# Side-chain swaps in a minibinder against a Microbispora NlpC hydrolase

The target is a cell wall-associated hydrolase of the NlpC family from Microbispora, possibly one domain of the full protein. The site considered here is built largely from loops, which carry the target's Y76, W78, S132 and H151, alongside a helix bearing W108 and a strand bearing G135.

Target sequence: MSALPAAAAPATAPPPASTIIPPEPAATATTPYNREAPLTSTADDSATTKLTKSALQQQKAERAIEVAKKQLGDPYVWGATGPRAFDCSGLVQFAWRKAGVKLPRTTWSMLNAAKKKVSLPHLKPGDLIFTSGGGHVGMYIGHKKVISAPHSGAVVSIDKLDSYWRGSFLTAVRPGV

Starting binder sequence: SEELAKEMLKELIASPNFEKFSPEAKEAIRKILAELEKGKKKLSDEFYKNLNKLAKKLKELPINERYDTYDMVQSFKQ

The predicted pose of the binder on its target:
Amino acid sequence: MSALPAAAAPATAPPPASTIIPPEPAATATTPYNREAPLTSTADDSATTKLTKSALQQQKAERAIEVAKKQLGDPYVWGATGPRAFDCSGLVQFAWRKAGVKLPRTTWSMLNAAKKKVSLPHLKPGDLIFTSGGGHVGMYIGHKKVISAPHSGAVVSIDKLDSYWRGSFLTAVRPGV
Amino acid sequence: SEELAKEMLKELIASPNFEKFSPEAKEAIRKILAELEKGKKKLSDEFYKNLNKLAKKLKELPINERYDTYDMVQSFKQ
């Protein structure tokens, strides 16, 4: 006696076997056809390389953001680069170093070394936002939020992009490219 | 530290943005760097006069425009 939901029933239902057959299309994946299949990997090395580099950069940016968020509440101390106190550039340098990207020590060096600037509408998580004519830096963490070590008397904190950071925006750069 | 301050000021002076500072601020920055580059164990009264000039000029900027430079200056005055 099977525990089949005795579908009530009408045993006249065509054998469900006909509905069973479709699961076998998975067998199409097993056919030798795959040897002739148009390359599932395209030969477009340039486009594939760009996607791979972009994905890697995003992974590093996510790591840098994770590291920076762990520093929330750490005091601002001019000249500090961690592990428990930071100035503005020290925070982002520390975070990106933990993500495998070495940044210059000062905001001016970071800005001058950047190969590509990023405009405000094109910010992505991990981008470094420069303000104060290039003398201050924070990291965009997505969702219109910026993490930074702001100044003496403050701690590492998250602020809204649509406040000081938008109003004082000079440029942004994208590490890890 | 004095080494970080030297690095920061050298790069600031080389930056195109240095020209946005007032003439008085630019002069103070150059003099501060020049004394730091001497490497003397004791910083002169002139050094501290130039720090005070720079701090005064930076306070004329909105607080969001004076950040690390102002905090660098304050680190020497404590």

The starting binder is a helical protein of 78 residues with no reliably placed binding pose. All structures and outcomes below are computational predictions, not experimental measurements. Each variant is made from the running best and compared with it. Swapped residues belong to the binder, and the residues they contact belong to the target.

## Helices 1 and 5 and the target's aromatic residues

The first variant carries L12W in helix 1, where the leucine has no contacts that can be assigned. It ranks worse than the start, which remains the running best. The larger aromatic side chain leaves the pose just as uncertain, so no contact explains the decline.

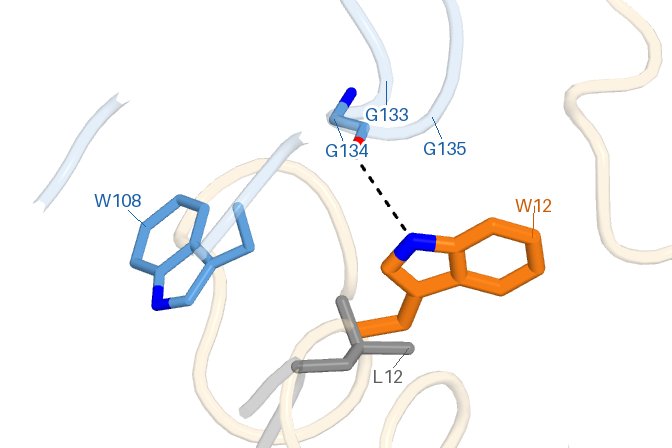
L12W near the target's W108 and G133 to G135, with the old side chain gray, the new one orange and target residues blue. Here and below, any dashes link polar atoms that lie close in one sampled model; the discussion ignores those that don't recur across predictions.

D71E lengthens an acidic side chain in helix 5, again with no dependable contacts beforehand. This variant scores above the start and becomes the running best. A defined pose appears, in which E71 lies against Y76, W78 and H151 and hydrogen bonds to S152, including its backbone. The extra methylene probably lets the carboxylate reach the serine while the stem rests among the rings.

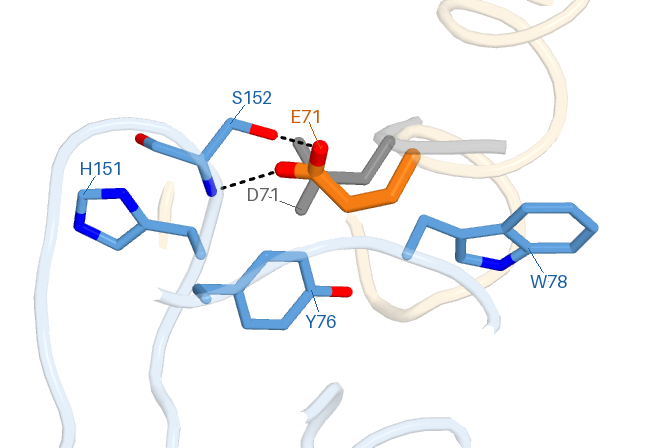
D71E with the target's Y76, W78, H151 and S152.

The next variant combines A14S, at a helix 1 position without persistent target contact, and E71A, which trims the glutamate bonded to S152. It ranks worse and is set aside. The pose becomes uncertain again. Loss of the glutamate's contacts is a plausible cause, although the swaps are not separated here.

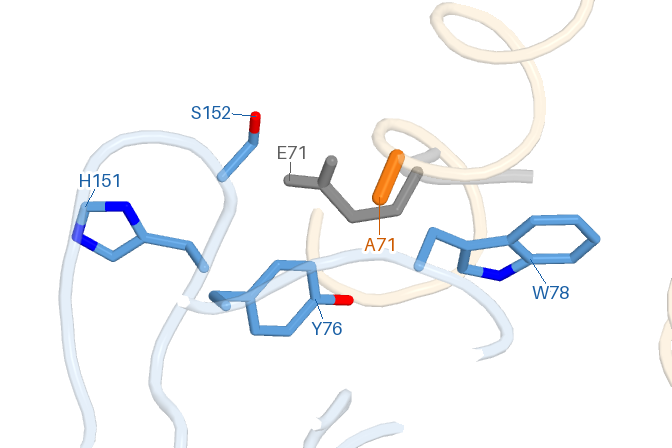
E71A with the target's Y76, W78, H151 and S152.

I63T changes a loop residue that makes no lasting contact, and is paired with S75Y in helix 5, where the serine touches W78. The pair is predicted to be beneficial and is carried forward. T63 stays clear of the target, while Y75 offers W78 an aromatic ring, plausibly a better packing partner. The binder's E11 also trades hydrogen bonds with N112 for bonds to T106 and S109, and its Y67 bonds to the P150 backbone. Neither swap can be credited alone.

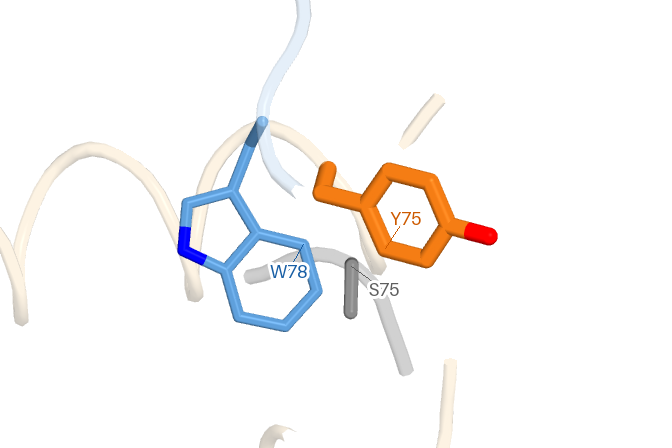
S75Y with the target's W78.

E60D shortens a helix 4 residue with no regular target contact, while E71A again removes the side chain nestled among Y76, W78, H151 and S152. The variant scores far below the running best and is dropped. No reliable pose remains. The shared alanine swap casts suspicion on position 71, but E60D may contribute.

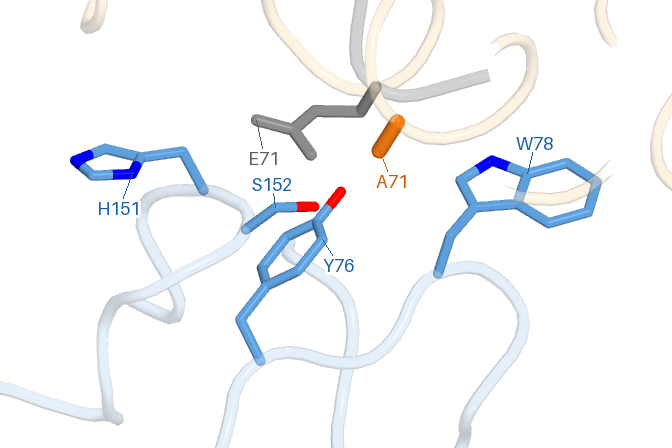
E71A, from the variant with E60D, beside the target's Y76, W78, H151 and S152.

E71I on its own puts a branched hydrocarbon in place of the glutamate that packs on the rings and bonds to S152. It is predicted to be strongly deleterious and is not kept. The binder loses its defined placement. Isoleucine cannot accept hydrogen bonds and branches close to the backbone, so hydrophobic bulk appears to be no substitute for a slender side chain with a polar tip.

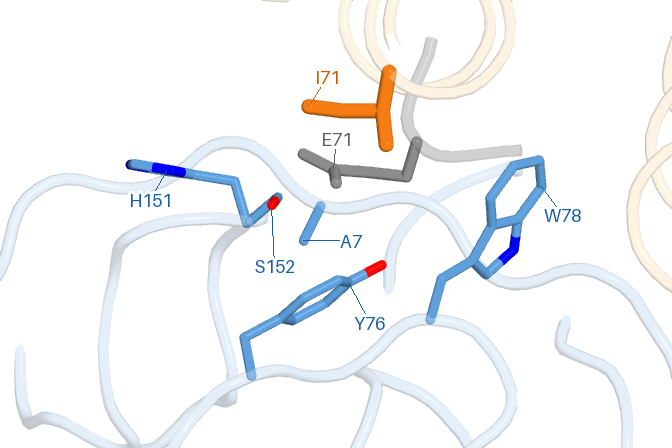
E71I with the target's Y76, W78, H151 and S152.

## Contacts around W108 and the target's S132 to H136 segment

E11D shortens the helix 1 glutamate that bonds to T106 and S109 and rests on W108. It comes with T69I, at a helix 5 position lacking stable contact. Together they rank better and give the new running best. D11 keeps the hydrogen bonds but leaves W108, and I69 has no steady partner in this structure. The binder's E7 now meets R105 and its M8 meets W108. A shorter acid may let helix 1 sit closer, though the effect of T69I is not separable.

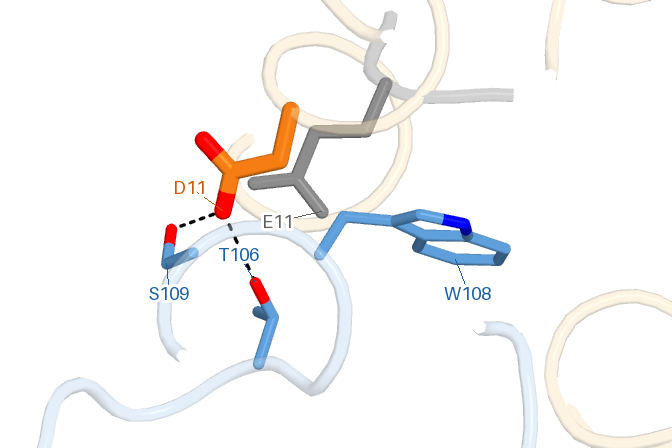
E11D with the target's T106, W108 and S109.

N17A removes a helix 2 amide that touches G133 and bonds to its backbone. The swap is predicted to be neutral, and the running best keeps its asparagine. A17 only grazes W108 and G133, which suggests that the lost hydrogen bond contributes little in this setting.

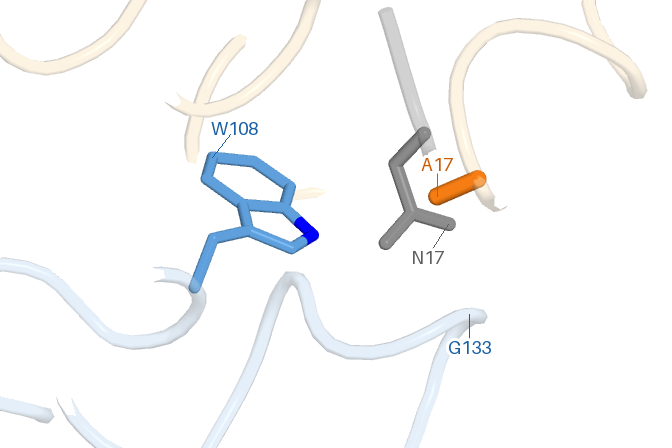
N17A with the target's W108 and G133.

D68V alters a helix 5 residue that lies against G135 and shares a main-chain hydrogen bond with it. The variant ranks far worse and is discarded. No pose can be assigned with confidence. Valine retains the backbone groups needed for that bond, so the likely problem is its side chain, which is branched, nonpolar and perhaps ill-suited to so close an approach.

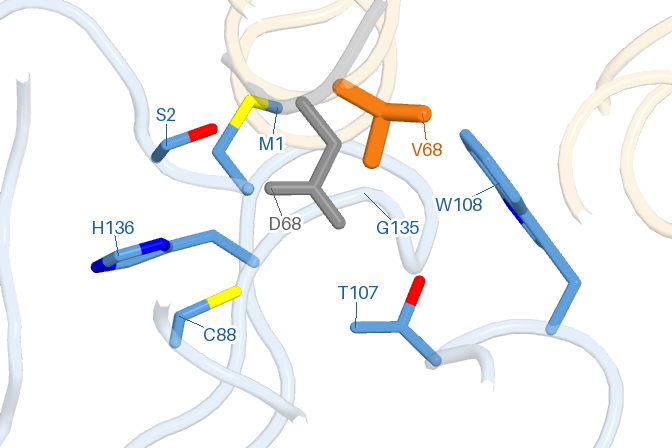
D68V laid onto the earlier design's pose, near the target's T107, W108, G135 and H136.

Y67M replaces the tyrosine resting on H136, in the loop just before helix 5. It scores above the running best and takes its place. M67 packs against S132 and G135 instead, and the binder's E71 is seen packing on S152. A flexible, unbranched side chain may follow this surface more easily than a rigid ring does.

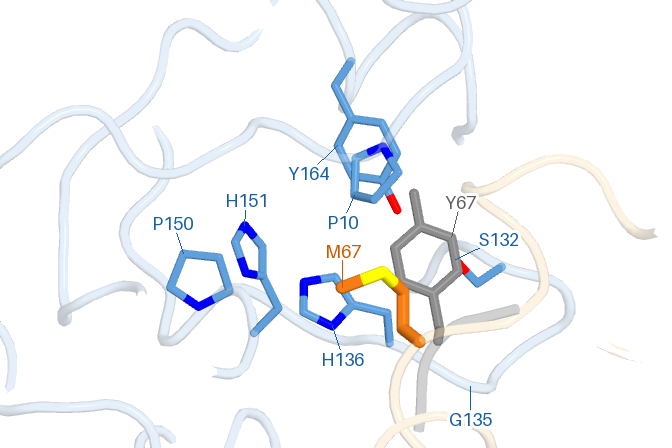
Y67M with the target's S132, G135, H136 and P150.

E71A is now made alone, taking away the glutamate that contacts Y76, W78, H151 and S152. The result scores below the running best, so glutamate stays. This time the pose survives: A71 still touches Y76 and W78, but reaches neither H151 nor S152. The rest of the interface can apparently hold the binder in place, while the decline supports a contribution from the glutamate's reach and hydrogen bonding.

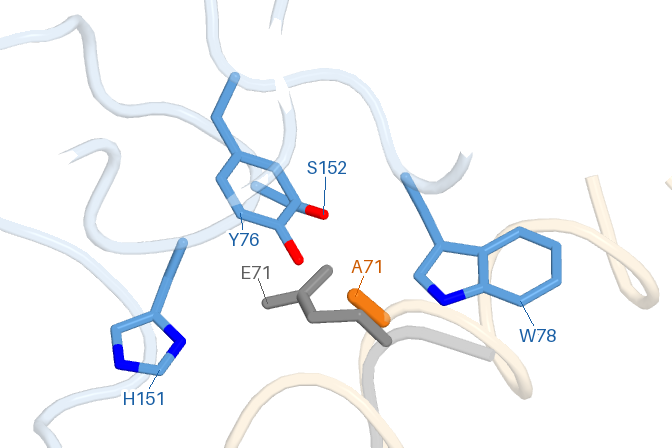
The single swap E71A with the target's Y76, W78, H151 and S152.

N17A returns in the background containing M67, where the asparagine still bonds to the G133 backbone. Here it is predicted to be beneficial and is retained. A17 settles against W108, which the binder's M8 and S15 leave. In the binder's loop, the side chain of E65 and the backbone of R66 bond to S132, replacing a bond from the N64 backbone. Since the same swap was neutral earlier, its value seems to depend on the neighboring residues and how they let the binder settle.

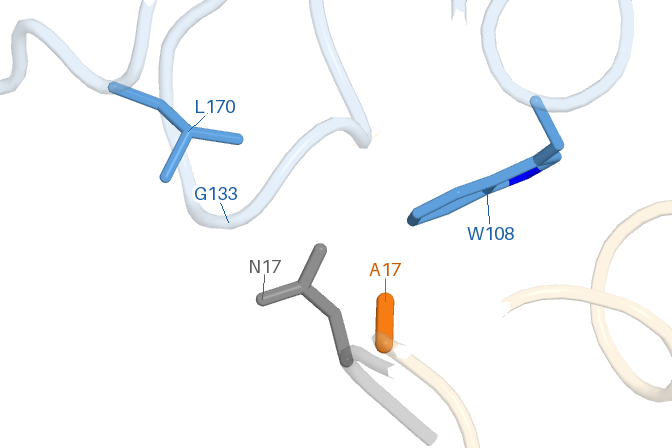
N17A in the M67 background, with the target's W108 and G133.

## The periphery and the loop leading into helix 5

A28I enlarges a helix 3 residue that has no sustained contact with the target. It ranks worse and is not carried forward. I28 also stays away from the interface, yet A17 loses W108 and E65 loses S132, while the binder's M8 and S15 return to W108 and its D11 packs on T106. The added bulk may act indirectly, by changing how the binder's helices fit together.

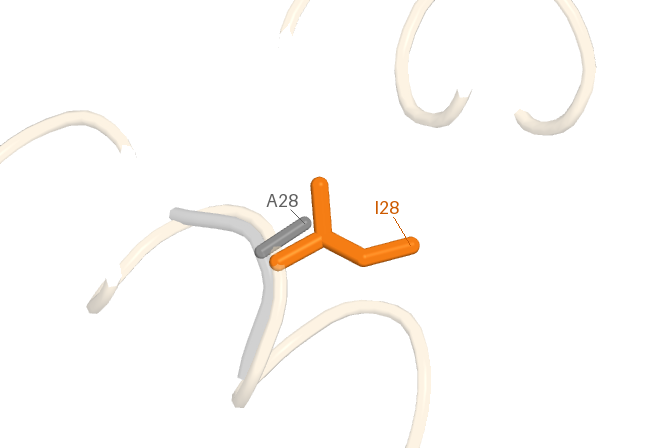
A28I, with no target residue close enough to be drawn.

N64L exchanges a loop asparagine that only brushes Y164 for a hydrophobic residue. The variant scores above the running best and replaces it. L64 makes no consistent contact, but its neighbors rearrange. T63 packs on S132, and the E65 backbone bonds to S132 and Y164, while the earlier S132 bonds from the E65 side chain and R66 backbone disappear. The benefit probably comes from the shape of the loop.

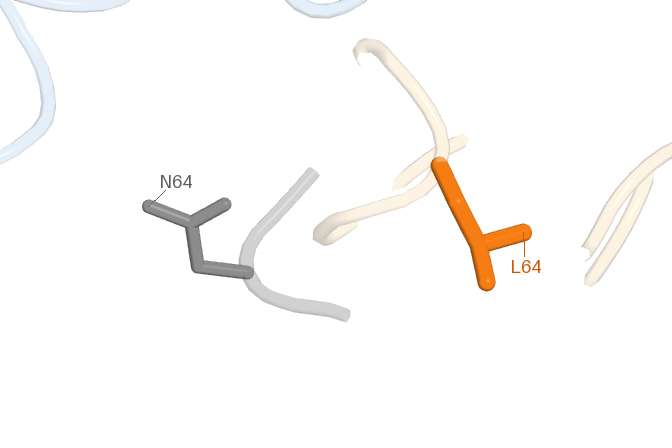
N64L, with the old binder laid onto the new pose and no target residue near enough to show.

## The T106 and W78 faces and the center of the site

D11N removes the charge from the aspartate that bonds to T106 and packs on T106, W108 and S109. Its companion, Y75F, removes the hydroxyl from the ring against W78. The pair is predicted to be neutral, leaving the running best unchanged. N11 keeps W108 and S109 and gains a backbone bond to N112, but loses T106, and the binder's E7 leaves R105. F75 still packs on W78. Neither the charge nor the hydroxyl seems essential, though opposing effects could cancel.

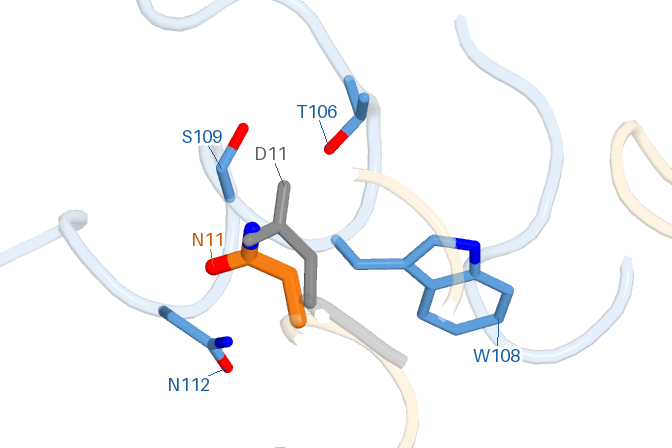
D11N with the target's T106, W108, S109 and N112.

D68H introduces a ring where the aspartate now hydrogen bonds to T107 and W108, in addition to its main-chain bond with G135. It is predicted to be strongly deleterious and is set aside. The pose shifts, and H68 makes only glancing contact with W78, C88 and G135. The binder's M8 loses W78, A17 loses W108, and the E65 backbone loses S132. Together with the valine result, this suggests that the position needs a compact, polar side chain such as aspartate.

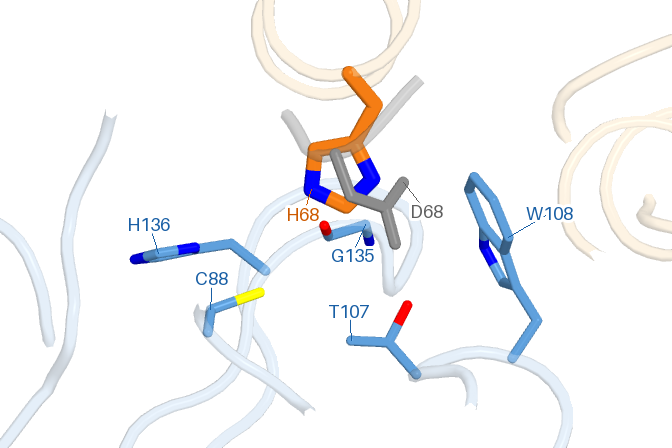
D68H with the target's C88, T107, W108, G135 and H136.

S1M changes the amino-terminal residue, which scarcely reaches W78, and M67R places a positive charge where methionine rests on S132. The variant scores far below the running best and is not kept. Both new residues make contacts: M1 packs on W78 and G79, and R67 packs on S132 and H136 and bonds to H136 and the P150 backbone. However, T63 leaves S132 and E65 leaves Y164. Disturbance of that loop may outweigh the additions, but the cost cannot be assigned to either swap.

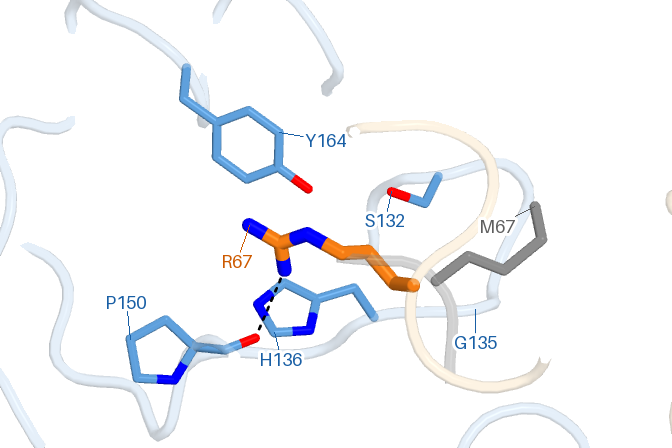
M67R with the target's S132, G135, H136, P150 and Y164.

## What the predictions favor at this site

The overall best is the variant that introduced N64L, which also carries E11D, N17A, I63T, Y67M, T69I, D71E and S75Y. It ranks far better than the start and has a confidently predicted interface.

Final binder sequence: SEELAKEMLKDLIASPAFEKFSPEAKEAIRKILAELEKGKKKLSDEFYKNLNKLAKKLKELPTLERMDIYEMVQYFKQ

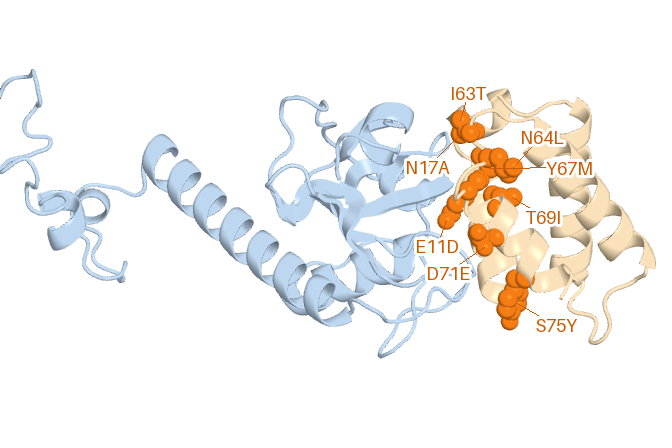
The whole final complex, with the target pale blue, the binder pale orange and side chains that differ from the start as orange spheres.

The predictions favor two acidic residues in the binder's helix 5. Position 71 is best served by glutamate, long enough to lie along the target's Y76, W78 and H151 and bond to S152. Position 68 favors aspartate, which bonds to T107 and W108 while its backbone pairs with G135.

Around them, the target's tryptophans take mostly nonpolar partners. W78 is covered by the binder's L4, M8, M72 and an aromatic ring at 75, and W108 by L12, A17 and I69. A short polar residue at 11 suits the surface at T106 and S109. In the binder's loop, methionine at 67 and leucine at 64 are favored, and main-chain bonds reach the target's S132, H136 and Y164. The binder's R66 forms a salt bridge with the target's D159, though this position was never varied.

The predictions argue against shortening or branching the side chain at 71, valine or histidine at 68, added bulk at 12 or 28, and methionine at 1 combined with arginine at 67. New contacts should be weighed against those they displace elsewhere in the interface.